Engineer: The target is a Trm112 family protein from Cyanophyceae: MSNSALFLKFLVCPETHNPLCWADSNLIANLNVKIQHNQVKNRGGDAIIQPLEQGLLCETQNYLYPVESGIPVLLKERAIALNDISSLSID

The starting nanobody, numbered sequentially along its chain, is: DVQLVESGGGLVQPGGSLRLSCAASGRIPSNNLLGWFRQAPGKAREFVVAINDEVILLDAVSLEGRFTISRDNAKNTVYLQINSLRPEDTAVYYCASIRIKFISPDEIEIDYDYWGQGTLVTVSS

Predicted complex (target, then binder):
């Protein structure tokens, strides 16, 4: 079956249905520092132990969805709630 | 293995509506999407819309919001509501289980794991 290409603007947040955008590299790096110190859980309650490669942000920037080897993990329970993580700067 | 069976196609007048169904036999992985594609006569197959267990929507903006996807997890079935039908919507509509992957910051590649035989929608003028 032929593959088709889509633009990012067609992806929406599973929770809010708002558009998604890429998390910048500073946010990912800051999250990875906290992950290394076991300070990050996803919304399902599982500790995040692997560093993030990339992430998609909800338009309100409340939730980050991991992108693993190019594959978006668009599941509410796998999202990281950014408001629960102190000292993060969201641009 | 998973099998996908589409139903609900038929002949309809312009301005009418149809509700297509895609019933899955078996478990779709949670991060996969169920999506709808269509192929008009003499045209390439094109993406319409997709959803997963968590009500994630991917849709083709060119369809002007006339197509709405929904899911009934108890029946393992995904629905495509097609409103305000136009003759150019005439096509075979296919259901597929898909995975998406970014190949660049702005571009997503869609890979198929399973897909159905299709259901014909004809919009007569």
């Amino acid at each position: 079956m032929s593959n088709s290409a889509l633009f990012l603007k067609f992806l929406v947040c599973p929770e809010t249905h708002n558009p998604l955008c890429w998390a910048d590299s500073n946010l990912i790096a800051n999250l990875n520092v906290k992950i290394q110190h076991n300070q990050v859980k996803n919304r399902g309650g599982d500790a995040i132990i692997q560093p993030l490669e990339q992430g998609l942000l909800c338009e309100t920037q409340n939730y980050l969805y991991p992108v693993e080897s190019g594959i978006p993990v668009l599941l509410k329970e796998r999202a990281i709630a950014l408001n629960d993580i102190s000292s993060l700067s969201i641009d | 293995d998973v099998q996908l069976v589409e139903s609900g196609g038929g002949l309809v007048q312009p301005g009418g509506s149809l509700r297509l169904s895609c019933a899955a036999s078996g478990r779709i992985p949670s991060n996969n999407l169920l999506g709808w594609f269509r192929q008009a006569p003499g045209k390439a197959r094109e993406f319409v819309v997709a959803i997963n267990d968590e009500v994630i929507l991917l849709d083709a903006v060119s369809l002007e919001g006339r197509f709405t996807i929904s899911r009934d997890n108890a029946k393992n079935t995904v629905y495509l509501q097609i409103n305000s039908l136009r003759p150019e919507d005439t096509a075979v509509y296919y259901c597929a289980s898909i995975r998406i992957k970014f190949i660049s910051p702005d571009e997503i590649e869609i890979d198929y794991d399973y897909w159905g035989q299709g259901t014909l929608v004809t919009v007569s003028s």

Analyst: All structures and binding outcomes here are computed predictions, not measurements.

Engineer: What is the net effect on binding of the binder edits S30->G/V55->G?

Analyst: A predicted gain, so both carry forward. In CDR1, position 30 now grazes target I71 instead of L75. In CDR2, position 55 gives up its backbone hydrogen bond to target H17. The pose shifts, bringing binder L33 and A50 onto target F10, so glycine's flexibility may let the loops settle differently.

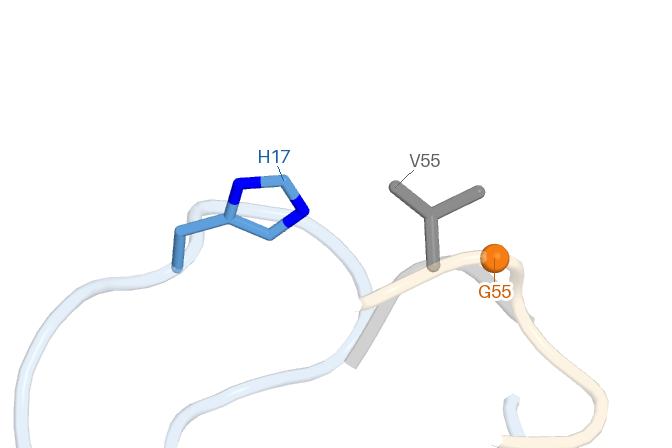
V55->G near target H17, with the old side chain gray, the new residue orange and the target blue. Only one of the repeated predictions is pictured each time, with dashes for its possible hydrogen bonds; the description keeps to bonds found in a majority of the models.

Engineer: What verdict would you give L33->Q/N52->T/L58->N?

Analyst: Very unfavourable; predicted binding falls sharply, with no reliable pose. Binder L33 rested on target F10, which binder N52 grazed, while binder L58 lay against target L6, F7, K9 and F10. Polar amides probably suit that largely hydrophobic patch poorly.

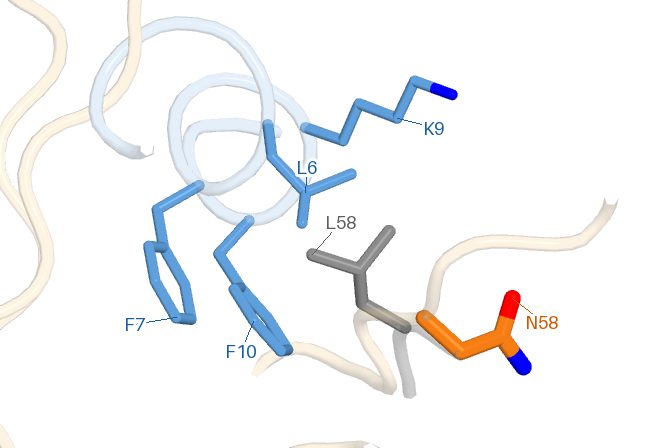
L58->N laid onto the earlier pose, with target L6, F7, K9 and F10.

Engineer: Is L57->F/F102->Y favourable or unfavourable?

Analyst: Strongly unfavourable in the prediction, and the mutant cannot be placed with confidence. Binder L57 only brushed target F10, but F102 in CDR3 sat among target L11, W22, G70 and P72. An added hydroxyl may be unwelcome there, though the bulkier residue 57 could also be responsible.

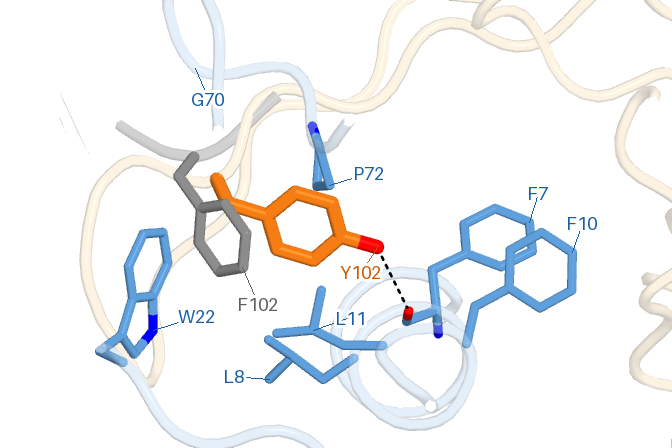
F102->Y with target L11, W22, G70 and P72.

Engineer: Is N32->Y/L33->F/G55->V expected to keep, gain or lose binding?

Analyst: It is expected to keep it, so the best design so far stands. Binder position 32 stays peripheral, F33 loses the leucine's contact with target F10, and binder V55 picks up target P14 and L74. The gains and losses may cancel.

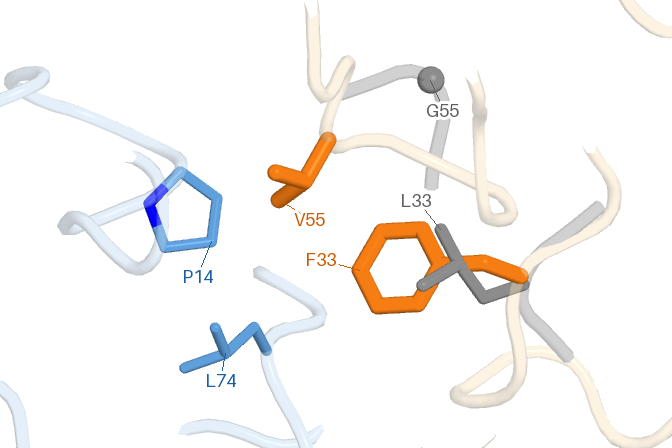
G55->V and L33->F with target P14 and L74, the old binder laid onto the new pose.

Engineer: Good or bad for binding: L58->M/P105->I/Y112->M?

Analyst: Predicted to be very bad. The edits replace the leucine on the target's L6 to F10 stretch, a proline against target W22, and a tyrosine skimming target N3 and F7. Without a dependable new pose, the contacts cannot identify the cause.

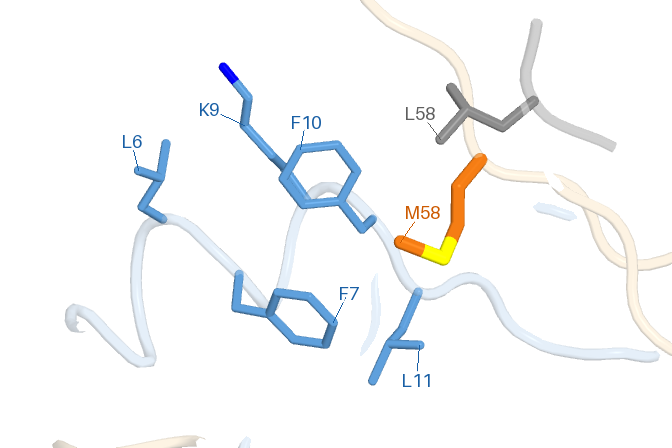
L58->M with target L6, F7, K9, F10 and L11.

Engineer: Would ordering L33->F/K101->R/Y112->P give me a better binder?

Analyst: Yes, a far better one by prediction, and it becomes the best design so far. The pose shifts, and binder position 33 trades target F10 for L11 and L74, a plausible hydrophobic seat for a ring. Binder N31 and N52 gain hydrogen bonds to the backbone of target L74. Binder R101 loosens from target G70 and I71, while position 112 stays marginal. L33->F brought no net gain in its earlier combination, so its value may depend on the accompanying edits.

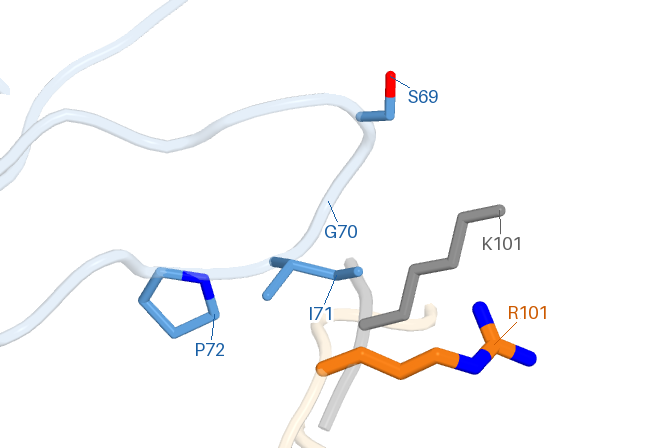
K101->R with target S69, G70, I71 and P72.

Engineer: What is the net effect of E54->I/G55->F/E109->Y?

Analyst: A loss in predicted binding. Binder I54 still touches target L75 and K76 but loses glutamate's hydrogen bond to the K76 backbone, and binder position 109 lets go of target N3. Binder F55 reaches target C13, L20, Y65 and L74, yet its neighbour I56 comes off target L11, Y65 and L74. The ring may merely displace useful packing.

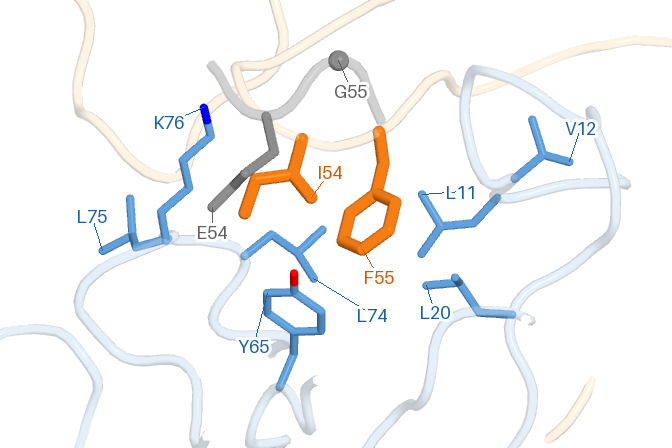
E54->I and G55->F with target L20, Y65, L74, L75 and K76.

Engineer: Your verdict on G55->P/L57->I?

Analyst: Unfavourable; modelled binding goes down. Both new residues rest against target P14, and binder I57 keeps the leucine's packing and backbone hydrogen bond with target V12. The contacts don't explain the loss, though proline might restrict the loop.

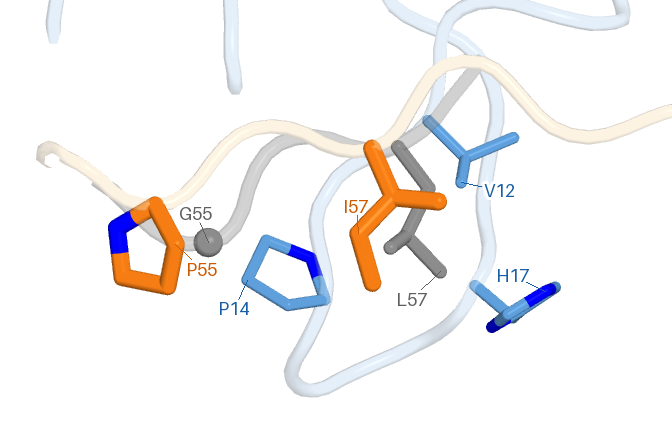
L57->I and G55->P with target V12, P14 and H17.

Engineer: State whether G30->D/F33->S/G55->A is favourable or unfavourable.

Analyst: Highly unfavourable as computed, with no trustworthy pose. The two glycines only grazed target L75 and P14, whereas binder F33 lay against target L11 and L74. Swapping that ring for a small polar serine is the likeliest cause, though the edit is not isolated.

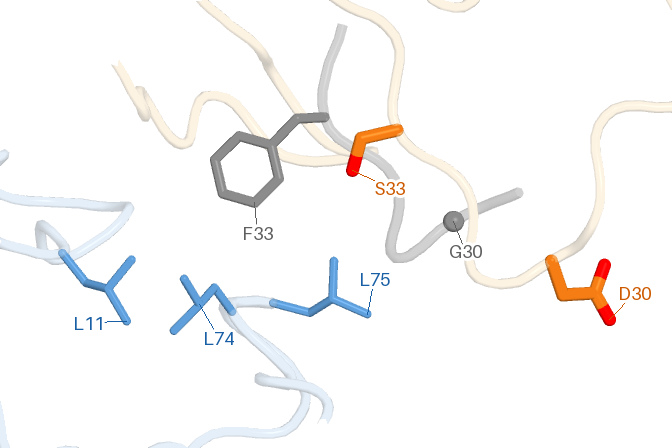
F33->S and G30->D with target L11, L74 and L75.

Engineer: Should F33->M/L57->S keep, gain or lose binding?

Analyst: It is expected to lose a great deal. The binder adopts a different pose, with M33 on target F10 instead of L11 and L74. Binder S57 loses both the packing and the backbone bond with target V12. Serine can form that bond too, so the leucine side chain may help hold the backbone in place.

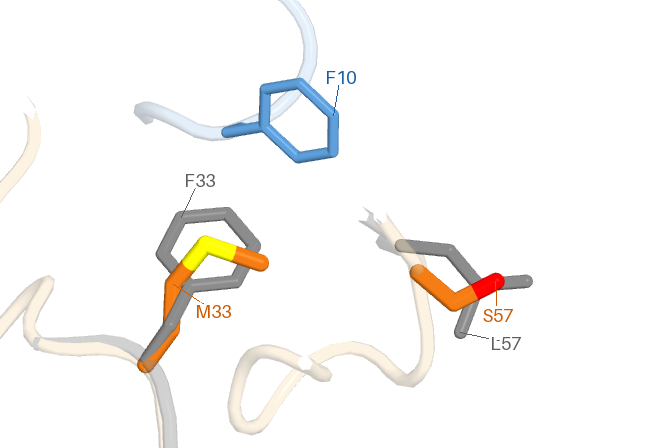
L57->S and F33->M with target F10, the old binder laid onto the new pose.

Engineer: Good or bad: D53->S/S104->T/P105->G?

Analyst: Good, in the prediction, and all three join the best design so far. Binder S53 now just reaches target L75, binder position 104 still has no steady contact, and G105 loses proline's backbone hydrogen bond to target W22. The gains lie elsewhere: binder L58, I100 and R101 settle onto target F10, L11 and I71 respectively. Other contacts vanish, so a more adaptable CDR3 is only a tentative explanation.

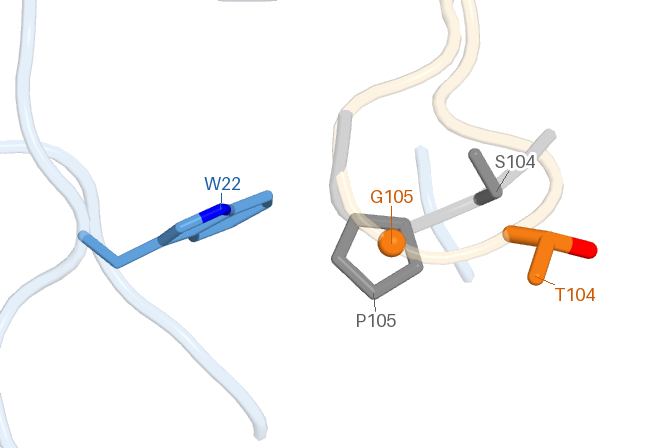
P105->G and S104->T with target W22.

Engineer: Would G30->R/D59->S/D106->E give me a better binder than I have now?

Analyst: No, an equivalent one by prediction, so the edits are dropped. Binder R30 adds a salt bridge to target E77. Binder S59 and E106 keep the backbone bonds to target F10 and L8 respectively, but E106 loses aspartate's packing on target L8 and hydrogen bond to target W22. The new salt bridge may only offset those losses.

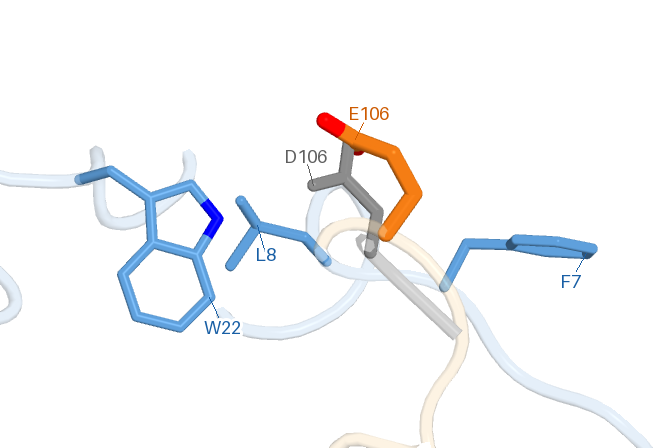
D106->E with target F7, L8 and W22.

Engineer: What net effect does G30->D/L57->P/D106->N have?

Analyst: A large predicted loss, with a shifted pose. Binder position 30 still skims target L75. Binder P57 loses the bond to target V12, plausibly because proline has no backbone NH to donate. Binder N106 leaves target L8 and W22 for S4, so backbone pairing suffers in both CDR2 and CDR3.

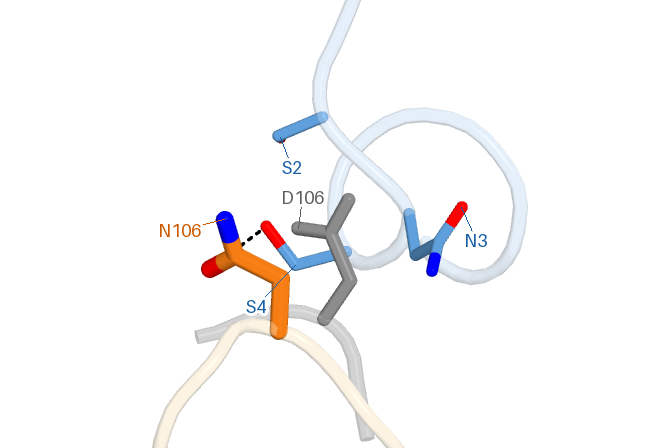
D106->N with target S2, N3 and S4, the old binder laid onto the new pose.

Engineer: How would you judge N31->W/G55->T/L57->E?

Analyst: Unfavourable; computed binding drops. Binder W31 lies on target I71 and V73 but gives up asparagine's hydrogen bonds to the target backbone at P72 and L74. Binder T55 merely brushes target H17, and binder E57 loses hold of target V12. The new packing apparently cannot repay the lost bonds.

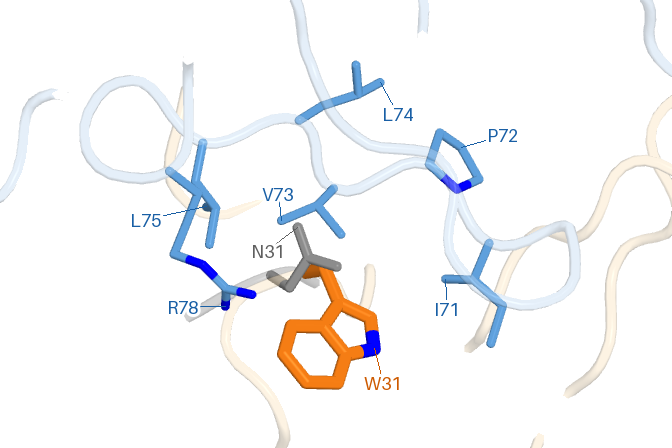
N31->W with target I71, P72, V73, L74 and L75.

Engineer: Is N52->Q/F102->W/G105->A favourable or unfavourable?

Analyst: Predicted to be very unfavourable, although local contacts explain little. Binder Q52 still bonds to target L74, binder W102 stays against target L8, W22 and P72, and binder A105 remains marginal. However, the pose shifts, and binder F33 and F47 lose their hydrophobic partners. The larger side chains may push the binder out of register.

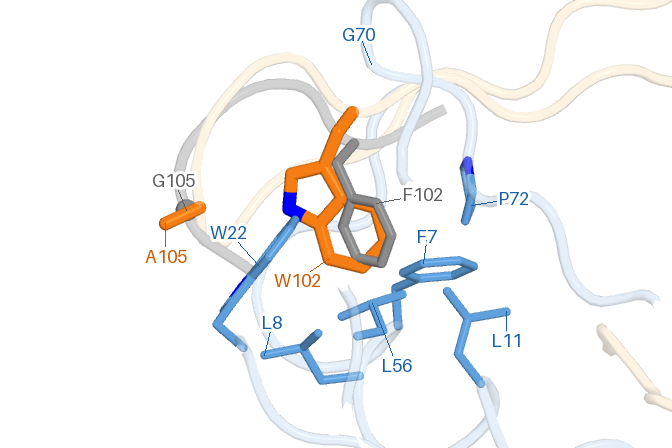
F102->W and G105->A with target L8, L11, W22, L56, G70 and P72.

Engineer: Will N31->W/G55->W keep, gain or lose binding?

Analyst: It is predicted to lose binding. Binder W31 again trades hydrogen bonds for packing, here on target V73, L74 and L75. Binder W55 spreads over a patch including target V12, L20 and L74 and hydrogen-bonds to target Y65, which binder I56 no longer touches. That extra surface seemingly fails to replace what is lost.

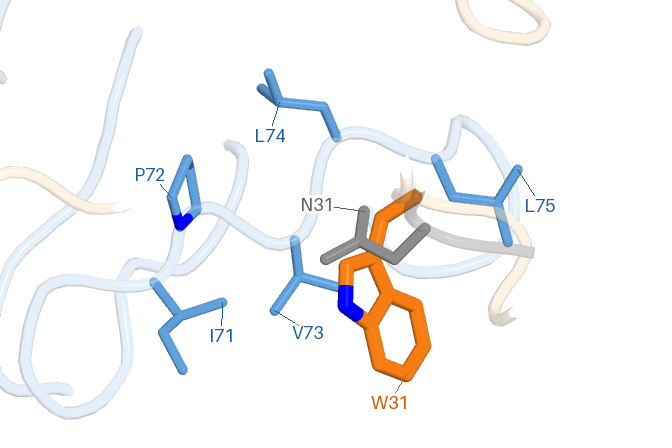
N31->W alongside target residues I71 through L75.

Engineer: Would ordering I56->L/F102->R improve on what I have?

Analyst: No, it is modelled as a worse binder. Binder L56 keeps target Y65 and L74 but loses L11. Binder R102 hydrogen-bonds to the backbone of target S69, abandoning the pocket of target L8, W22, L56 and P72. A charged group probably fits that nonpolar pocket poorly.

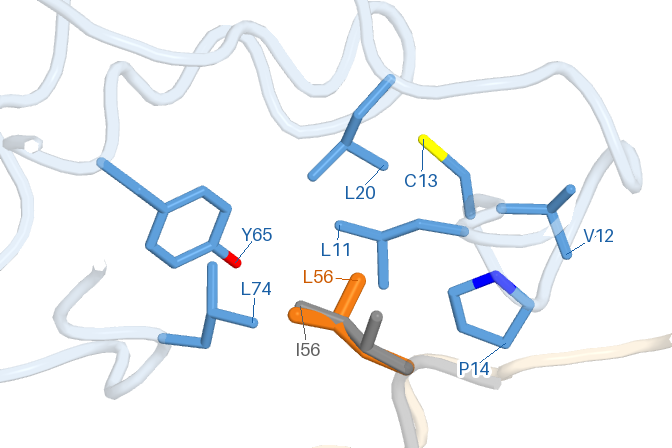
I56->L with target L11, Y65 and L74.

Engineer: Which design comes out best overall?

Analyst: The mutant carrying S30->G/L33->F/D53->S/V55->G/K101->R/S104->T/P105->G/Y112->P. It is predicted to bind far better than the start, with a confidently modelled interface: DVQLVESGGGLVQPGGSLRLSCAASGRIPGNNFLGWFRQAPGKAREFVVAINSEGILLDAVSLEGRFTISRDNAKNTVYLQINSLRPEDTAVYYCASIRIRFITGDEIEIDPDYWGQGTLVTVSS

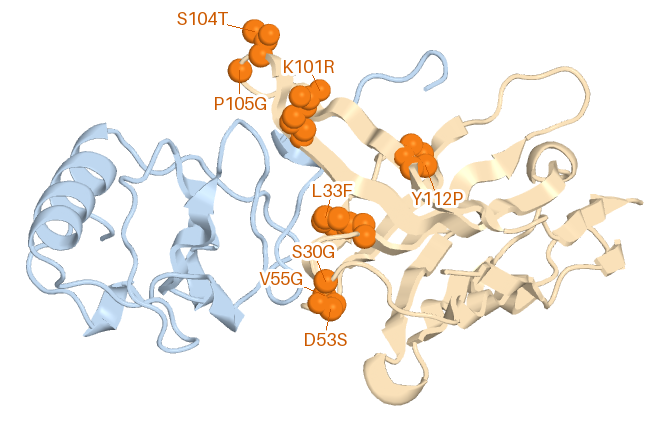
The whole final complex, with the target pale blue, the binder pale orange and side chains that differ from the start as orange spheres.

Engineer: What does this target want from a binder?

Analyst: The predictions favour hydrophobic packing framed by hydrogen bonds to the target's backbone. Binder F33 and I56 cover target L11 and L74, binder L58 and I108 meet the target's L6 to L11 stretch, and binder F102 fills the pocket beside target W22. That suggests phenylalanine at binder positions 33 and 102, and aliphatic side chains at 56 to 58, with leucine at 57.

They also favour the binder's polar N31, N52 and E54, which bond to the target backbone at P72, L74 and K76. The binder's own backbone at 57, 59, 102, 106 and 108 pairs with target V12, F10, G70, L8 and L6 respectively. Glycine suits binder positions 55 and 105.

They disfavour polar residues at binder 33, 57 and 58, proline at 57, tryptophan at 31, aromatic bulk at 55, and tyrosine, tryptophan or arginine at 102. Every mutant combines edits, so each of these single-position preferences remains an inference.